An arginine on a surface loop, with a glutamate beside it and a stretch of hydrophobic side chains nearby, marked this binding site on 5-formyltetrahydrofolate cyclo-ligase from Bacillaceae. The binder was a 64-residue minibinder with three helices.

Target sequence: MKIRLKQVNQHTYEQWSEQIANLLYEQSVWLEAKTIGLTVPMPREVNTRIIMEQAWKQDKQVATPKCIPSQRKMDFRQIESESDLEQSYAGLYEPIPEKTLRIEKNEIDLLIVPGLCFDQSGYRLGFGGGYFDRYLEGFRNHTVALAFDFQVLSYIPTEKYDLNVDFLITNKGVQQFE

Starting binder: MDEKEEEAYEEIEELARFFAEQGMDEEDFFYIAAIFFERNGIDIDEYTFREFEKLFEKFKKEKQ

The predicted pose of the binder on its target:
């Protein structure tokens, strides 16, 4: 019975996610952004749902990705509420294509990039598949990673196709990279 | 067995070695592994998690 998955209790998870979100809201890249790109969070990931709600309260647009597996690409689409999302499998939520408008890369002012881990130079370890690595090619606006402190490593061996983020925000603070 | 699932298991095995080399504790490794499996749509069972625990401990001992 010692093989249960680690769980952060719900209070700590919410507290850490709120700390990260509040740090994000103080950044100029957030304050100036009119369109935010982000993913719908999985249960153990930083709770970006509170960030979606804040964006809507501040009259910002929110875009979330829909995967196109045949091309290993993502389309970002504007959502105005949870009702614009559908569950595709295993708890993943994506925008409903018939209810949502596609958002081009240059229309996303700030992209919140998910990852398993990050390092002290802003490099990211993804989930496999390379969807964000490919999307980030040609993305010209600001990027931020949100992570819990334990997801930050000393280094990540980088391949020539890995791209870093502009900012990393954890429950311990904000770090800006080049 | 599903080829996609086998590829994910192989990837997390390589990650287990990498995380152990970084000095990650077992609890943090399992938290991150759970995110990886959830994002890949893999519903992992108790036996499989025990195998990853054994593998992670093996890599920690090899580093030391």
């Amino acid at each position: 019975m010692k093989i249960r998955l680690k769980q952060v209790n719900q209070h700590t998870y919410e507290q850490w996610s709120e700390q990260i979100a509040n740090l994000l809201y103080e950044q100029s890249v957030w304050l100036e952004a009119k369109t935010i790109g982000l993913t719908v969070p999985m249960p153990r990931e930083v709770n970006t749902r509170i960030i979606m709600e804040q964006a809507w309260k501040q009259d910002k647009q929110v875009a979330t990705p829909k995967c196109i597996p045949s091309q290993r690409k993502m389309d970002f689409r504007q959502i105005e509420s949870e009702s614009d999302l559908e569950q595709s499998y295993a708890g993943l939520y994506e925008p409903i294509p018939e209810k949502t408008l596609r958002i081009e890369k240059n229309e996303i002012d700030l992209l919140i990039v998910p990852g398993l881990c990050f390092d002290q130079s802003g490099y990211r370890l993804g989930f496999g598949g390379g969807y964000f690595d490919r999307y980030l090619e040609g993305f010209r606006n600001h990027t931020v990673a949100l992570a819990f402190d334990f997801q930050v490593l000393s280094y990540i061996p980088t391949e020539k196709y890995d791209l870093n983020v502009d900012f990393l925000i954890t429950n311990k603070g904000v770090q800006q990279f080049e | 067995m599903d080829e996609k699932e086998e590829e994910a298991y192989e990837e997390i095995e390589e990650l287990a070695r990498f995380f152990a080399e970084q000095g990650m504790d077992e609890e943090d490794f399992f938290y991150i592994a759970a995110i990886f499996f959830e994002r890949n749509g893999i519903d992992i069972d108790e036996y499989t998690f025990r195998e990853f625990e054994k593998l992670f401990e093996k890599f920690k001992k090899e580093k030391q």

All structures here were modelled, and every effect on binding was a computational judgement of the predicted interface, not a measurement. Each candidate was made from the best design so far. Swapped positions always belong to the binder, and the residues they touched belong to the target.

## Candidate 1

The swaps were E to D at position 11, N to Y at position 40 and E to L at position 53. N40 had hydrogen-bonded to the backbone of target F127, while E11 and E53 only grazed G128 and I3.

Following these swaps, the target was predicted to be bound far worse than by the starting design. No reliable binding mode emerged. Tyrosine may have been a poor substitute for a small amide against the backbone, though the other swaps could have contributed.

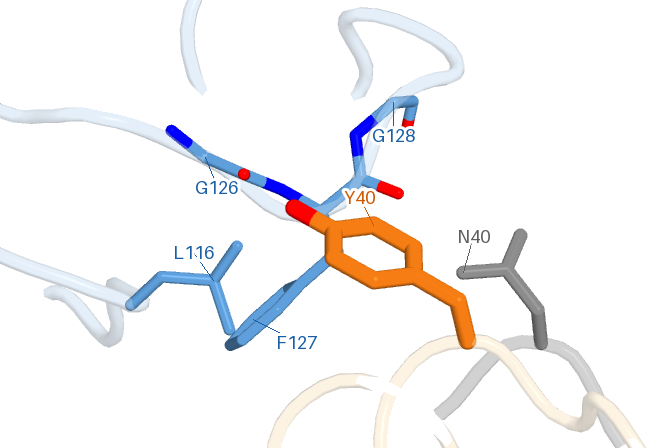
N to Y at position 40, overlaid on the earlier pose near target F127 and G128, with the old side chain gray, the new one orange and target residues blue. The close-ups each come from a single predicted structure, whose polar contacts are dashed; the discussion ignores those that don't recur across predictions.

## Candidate 2

A to F at position 34 came with E to D at position 38. Both old residues met target R44, the alanine by packing and the glutamate through a salt bridge.

The pair was expected to weaken the complex greatly, and the binder could not be placed with confidence. One side chain had grown and the other shortened beside the same arginine, but no contacts were available to explain the result.

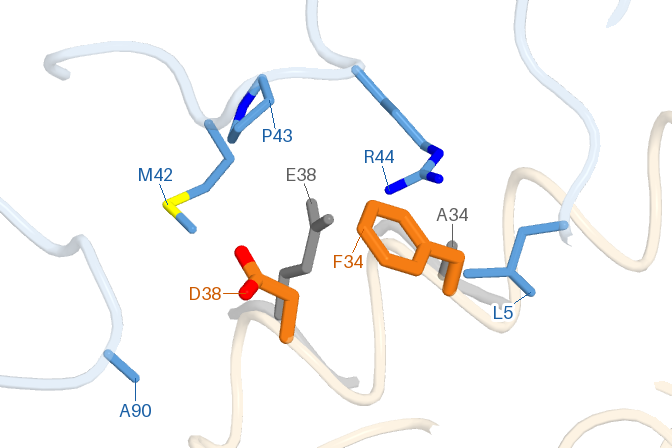
A to F at position 34 and E to D at position 38, overlaid on the earlier pose near target P43 and R44.

## Candidate 3

This candidate combined F to Y at position 19 with E to D at position 38. F19 had nestled among target C117, L125 and L153, and E38 had paired with R44.

With these swaps made, predicted recognition of the target deteriorated sharply, and the pose was uncertain. A hydroxyl is costly to bury among nonpolar side chains, so the tyrosine was a plausible, unproven cause.

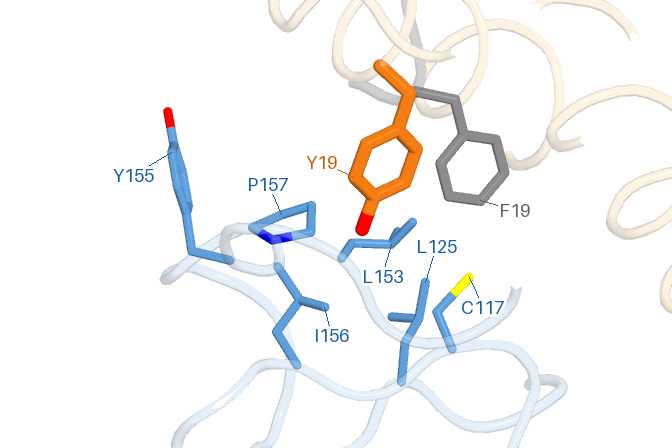
F to Y at position 19, with target C117, L125 and L153.

## Candidate 4

The swaps were K to F at position 4, L to Y at position 15 and Y to D at position 31. K4 had no lasting target contact, and L15 touched L125. Y31 lay against V8, R44 and F150 and hydrogen-bonded to the R44 backbone.

For binding the target, this candidate was predicted to be inferior to the starting design. F4 stayed off the interface, and Y15 reached L116 as well as L125. D31 kept F150 and hydrogen-bonded to target Y13, but lost V8 and R44. A short acid probably could not span what the ring had covered.

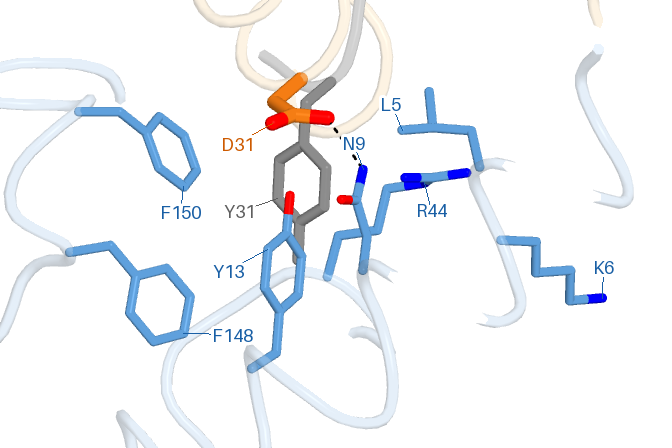
Y to D at position 31, with target Y13, R44 and F150.

## Candidate 5

R to Q at position 39 joined F to V at position 49 and R to E at position 50. R39 had hydrogen-bonded to the target V40 backbone, lain along M42 and F127, and formed a salt bridge with E45. In the binder's third helix, F49 touched L5 and R50 touched I3.

After these swaps, the target was expected to be bound less well. Q39 kept M42 and F127, but lost V40 and offered E45 only a neutral hydrogen bond. V49 moved to I3, and E50 left the interface. Losing arginine's charge and reach may have mattered.

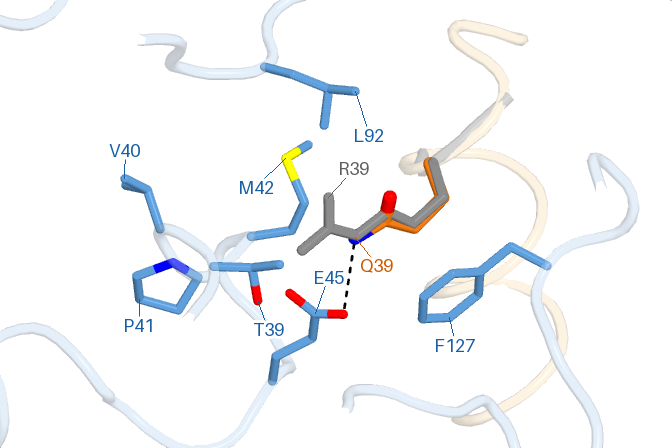
R to Q at position 39, with target V40, M42, E45 and F127.

## Candidate 6

The same sites changed differently: R to M at position 39, F to L at position 49 and R to T at position 50. The old residues had engaged the target's V40, M42, E45 and F127, its L5, and its I3, respectively.

This set was predicted to weaken the complex. M39 rested against M42, L92 and F127 but had no polar bond to V40 or E45. L49 retained L5, while T50 lost I3. Methionine apparently imitated arginine's hydrocarbon stem without replacing its tip.

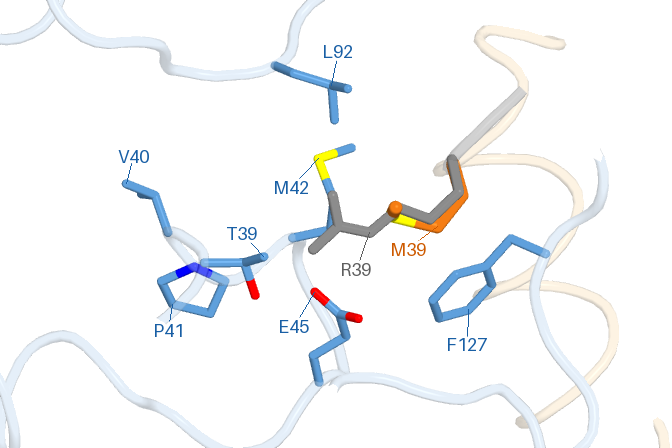
R to M at position 39, with target M42, E45, L92 and F127.

## Candidate 7

Both swaps preserved charge: R to K at position 39 and R to K at position 50. R39 had linked the target V40 backbone with E45 while lying along M42 and F127, and R50 had touched I3.

With lysines in place, modelled recognition of the target deteriorated. K39 kept the salt bridge and the packing but missed V40, and K50 lost I3. Arginine's branched tip can donate hydrogen bonds in several directions, which may explain why charge alone fell short, although the lost I3 contact was an equally possible cause.

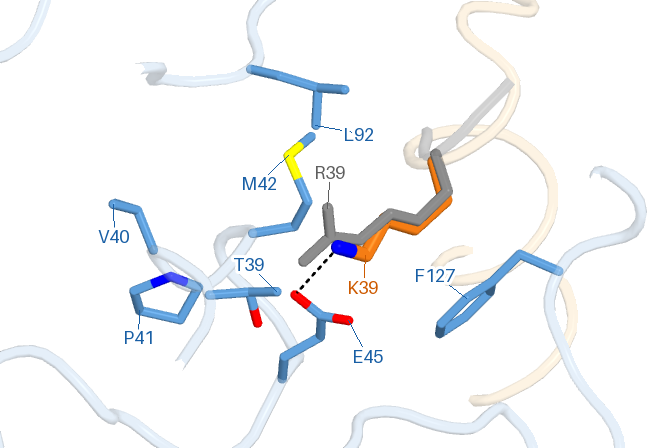
R to K at position 39, with target V40, M42, E45 and F127.

## Candidate 8

The swaps were F to Y at position 18, F to M at position 19 and R to F at position 39. F18 had covered target L153, Y155, I156 and P157, and F19 had met C117, L125 and L153. R39 had made the polar bonds to V40 and E45.

As a partner for the target, this binder was predicted to be far inferior, and it had no dependable pose. Phenylalanine could supply neither polar bond, but with the hydrophobic patch also altered, blame could not be assigned.

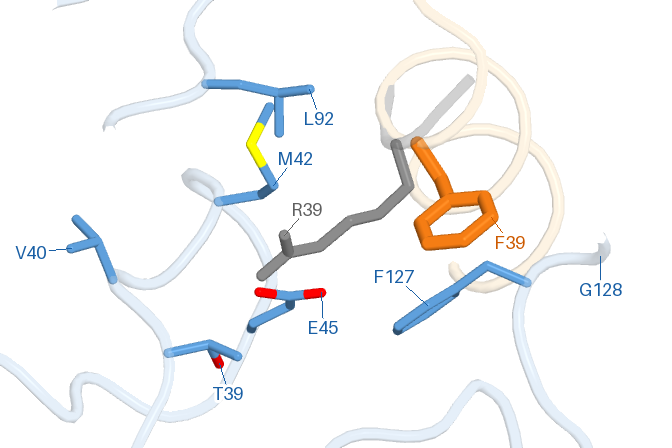
R to F at position 39, overlaid on the earlier pose near target V40, E45 and F127.

## Candidate 9

F to W at position 19 accompanied E to K at position 38 and F to V at position 49. F19 had sat among target C117, L125 and L153, E38 had paired with R44, and F49 had touched L5.

Following these swaps, much poorer binding was predicted, and no placement was convincing. Lysine would bring a positive charge up to the target's arginine, and tryptophan may have fitted poorly where phenylalanine had sat.

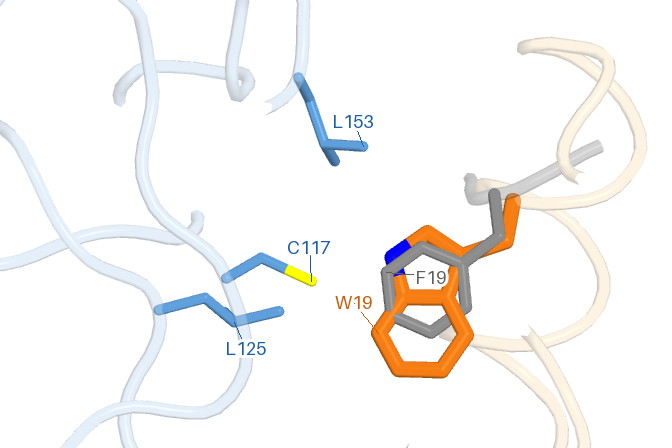
F to W at position 19, with target C117, L125 and L153.

## Candidate 10

The swaps were F to Y at position 19, Y to E at position 31 and R to F at position 50. F19 had touched target C117, L125 and L153, Y31 had spanned V8, R44 and F150, and R50 had met I3.

The combination was expected to weaken the complex severely. Y19 kept L153 and hydrogen-bonded to the Y155 backbone, but left C117 and L125. E31 gained a salt bridge with R44 and a hydrogen bond to the K6 backbone, yet lost V8. F50 found no stable partner, and binder Q22 lost its bond to target S154. The new polar links apparently did not repay the lost contacts.

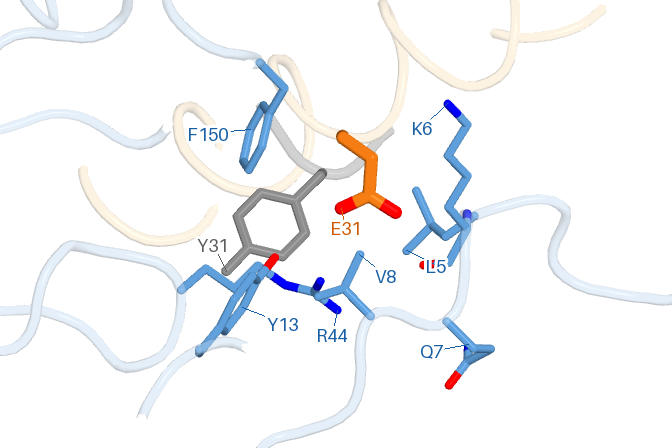
Y to E at position 31, with target K6, V8, R44 and F150.

## Candidate 11

Two side chains in the second helix shrank: D to A at position 28 and I to V at position 32. D28 had rested against target F150, and I32 against L116, C117, F150 and Q151.

With both swaps made, predicted recognition of the target improved, and this became the best design so far. A28 still met F150, while V32 kept only L116. Binder M24 gained target L153 and binder Y31 gained F148, although L15 and F19 drew away from L125. Removing a charge beside an aromatic ring and trimming its neighbour may have let the helix settle better. Neither swap was tested alone.

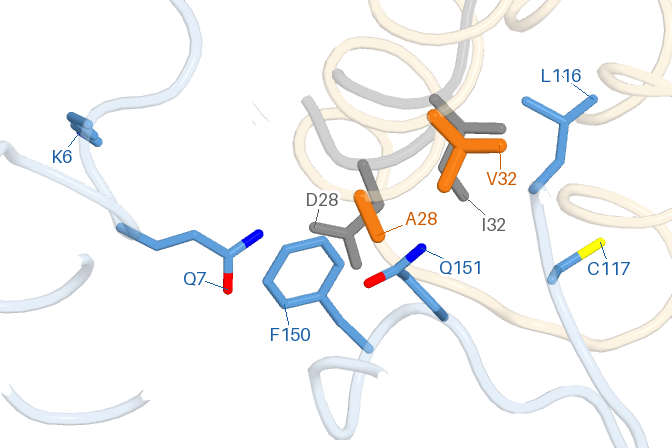
D to A at position 28 and I to V at position 32, with target L116, C117, F150 and Q151.

## Candidate 12

On the new background, L to I at position 15 came with E to Q at position 27. L15 had only brushed target C117 and L125, and E27 had lightly met L5, K6 and Q7.

In predicted binding, this candidate was inferior to the best design so far. I15 made firmer contact with L125, while Q27 lost touch with the target. The acid may have been useful near K6, but several contacts were gained elsewhere, so the contacts did not clearly explain the decline.

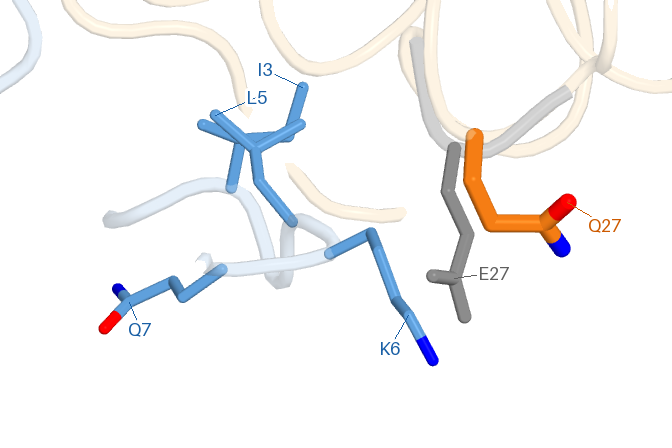
E to Q at position 27, with target L5, K6 and Q7.

## Candidate 13

The swaps were Q to N at position 22 and F to V at position 49. Q22 had hydrogen-bonded to the backbones of target S154 and Y155 and leaned on Y155. F49 by then touched M1.

After this pair, the target was predicted to be bound worse. N22 kept the S154 bond and touched L153 but lost Y155, and V49 shifted to I3. Asparagine, a carbon shorter, probably could not reach both backbone sites.

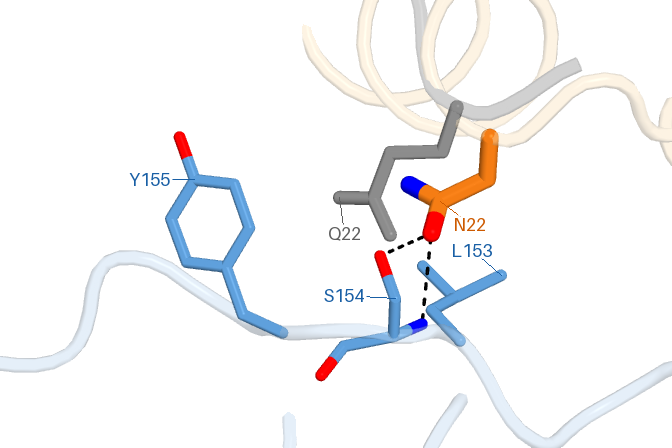
Q to N at position 22, with target L153, S154 and Y155.

## Candidate 14

The swaps were F to L at position 18, A to F at position 34 and E to D at position 38. F18 by then touched target P157, A34 lay against R44, and E38 formed the salt bridge with it.

These swaps were expected to strengthen the complex, and all were carried forward. L18 met both L153 and P157, F34 touched I3 as well as R44, and D38 preserved the salt bridge. Binder M24 and F49 gained target F150 and I3. Broader hydrophobic cover was a plausible reason. The same swaps at 34 and 38 had fared very badly in candidate 2, so their effect apparently depended on L18, on A28 and V32, or on both.

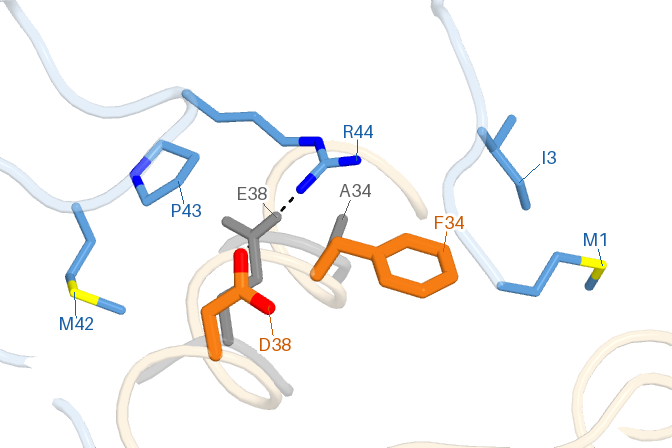
A to F at position 34 and E to D at position 38, with target I3, P43 and R44.

## Candidate 15

Q to M at position 22 joined F to M at position 36 and I to W at position 44. Q22 had bonded to the backbones of target S154 and Y155, F36 had lain against L116 and F127, and the binder's I44 had just skimmed M1.

With these swaps made, recognition was predicted to deteriorate drastically, leaving no trustworthy pose. Methionine could not reproduce glutamine's hydrogen bonds, though the lost ring or the bulky tryptophan might also have been responsible.

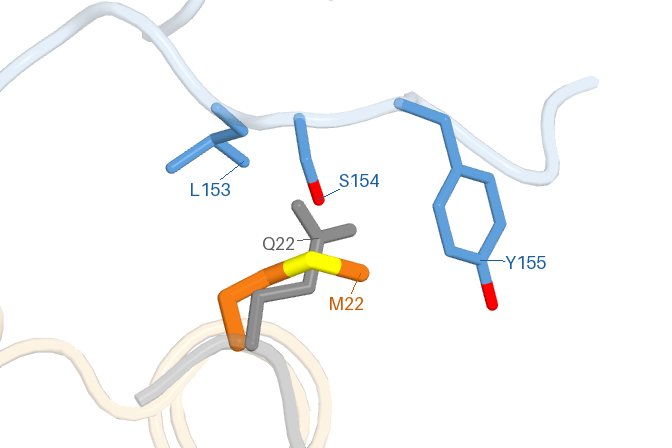
Q to M at position 22, with target L153, S154 and Y155.

## Candidate 16

The swaps were L to E at position 15, L to F at position 18 and Y to Q at position 31. L15 had grazed target C117 and L125, and L18 had touched L153 and P157. Y31 had contacted L5, V8, R44, F148 and F150 and bonded to the R44 backbone.

For binding the target, this candidate was computed to be far inferior, and its position stayed unresolved. Losing the tyrosine ring was a likely contributor, as was placing an acid at the edge of a hydrophobic patch.

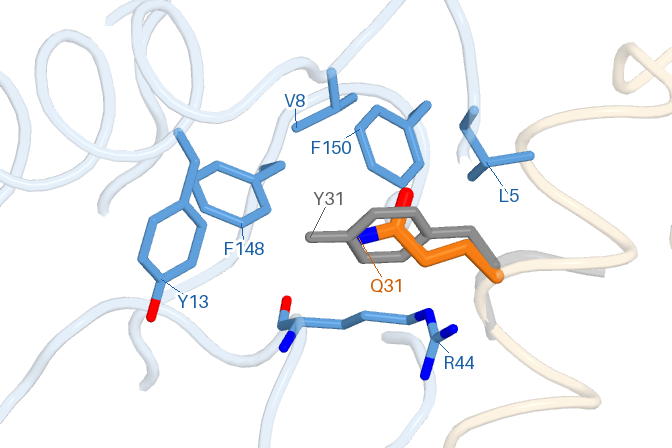
Y to Q at position 31, overlaid on the earlier pose near target V8, R44, F148 and F150.

## Candidate 17

A to M at position 28 came with I to H at position 35. A28 had touched target F150, and I35 had fitted against R44, E45 and L116.

Following these swaps, the target was expected to be bound far worse. M28 still met F150. H35 hydrogen-bonded to E45 and touched L116 and F127, but lost R44. A polar ring may have suited this spot poorly, or methionine may have restored unwelcome bulk beside F150.

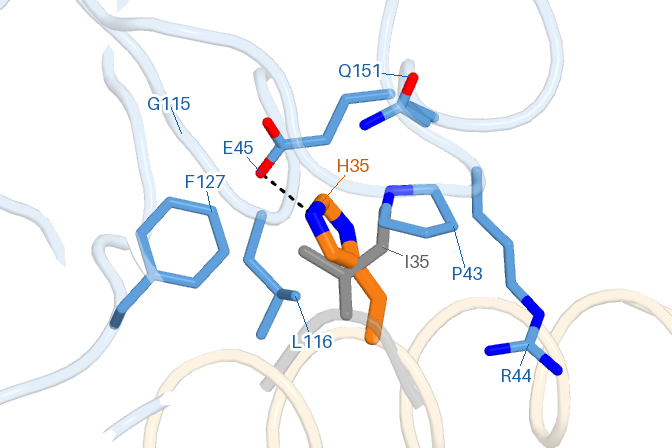
I to H at position 35, with target R44, E45, L116 and F127.

## Candidate 18

The swaps were V to T at position 32 and N to Y at position 40. V32 had rested on target L116, and N40 had bonded to the F127 backbone.

The pair was predicted to weaken the complex greatly. T32 kept L116 but brought a hydroxyl to a nonpolar contact. Y40 lost the backbone bond and only skimmed G128, while binder F36 lost target F127. Together with candidate 1, this suggested that tyrosine disturbed the fit at that loop, though it was never tested alone.

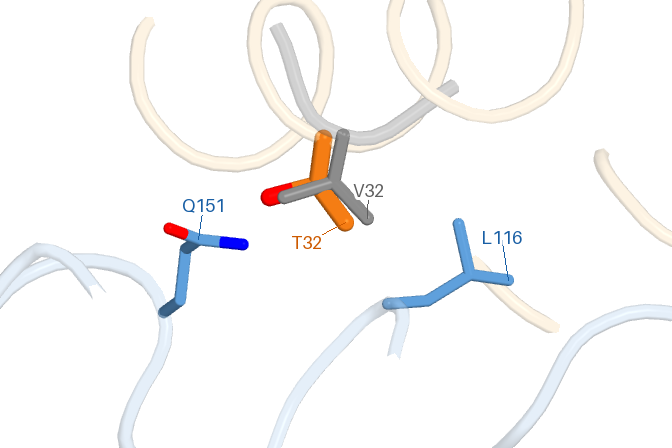
V to T at position 32, with target L116 and Q151.

## What the predictions favored

The best design overall was candidate 14, carrying L18, A28, V32, F34 and D38. Its modelled interface was confident, and it was predicted to bind far better than the start.

Final binder: MDEKEEEAYEEIEELARLFAEQGMDEEAFFYVAFIFFDRNGIDIDEYTFREFEKLFEKFKKEKQ

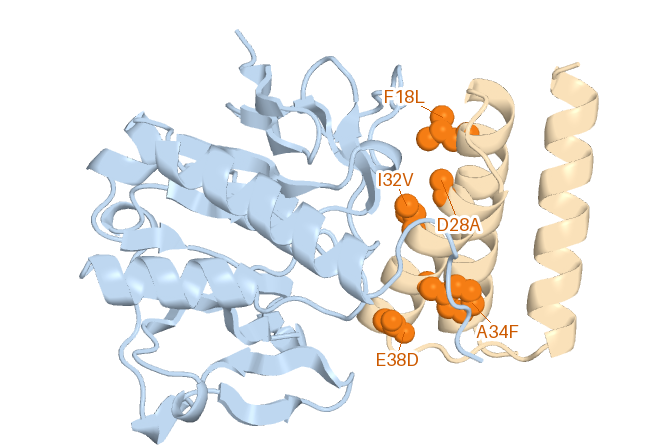
The final complex, with the target pale blue, the binder pale orange and side chains that differ from the start as orange spheres.

Because swaps came in groups, these preferences remained inferences. Along the target's hydrophobic stretch, the predictions favored nonpolar binder residues: L18 at L153 and P157, F19 at C117 and L153, a small A28 at F150, and V32, I35 and F36 around L116. Around target R44, they favored the broad ring of Y31, with F34 and an acid at position 38, although the F34 and D38 pair helped only alongside the other retained swaps.

The favored polar residues had the reach to meet the target's backbone: Q22 at S154 and Y155, E27 at K6 and Q7, N40 at F127, and R39 at V40, where it also paired with E45. The predictions argued against replacing F19, Y31 or R39, shortening Q22, putting tyrosine at position 40 or a positive charge at position 38, and trading hydrophobic packing for new polar bonds.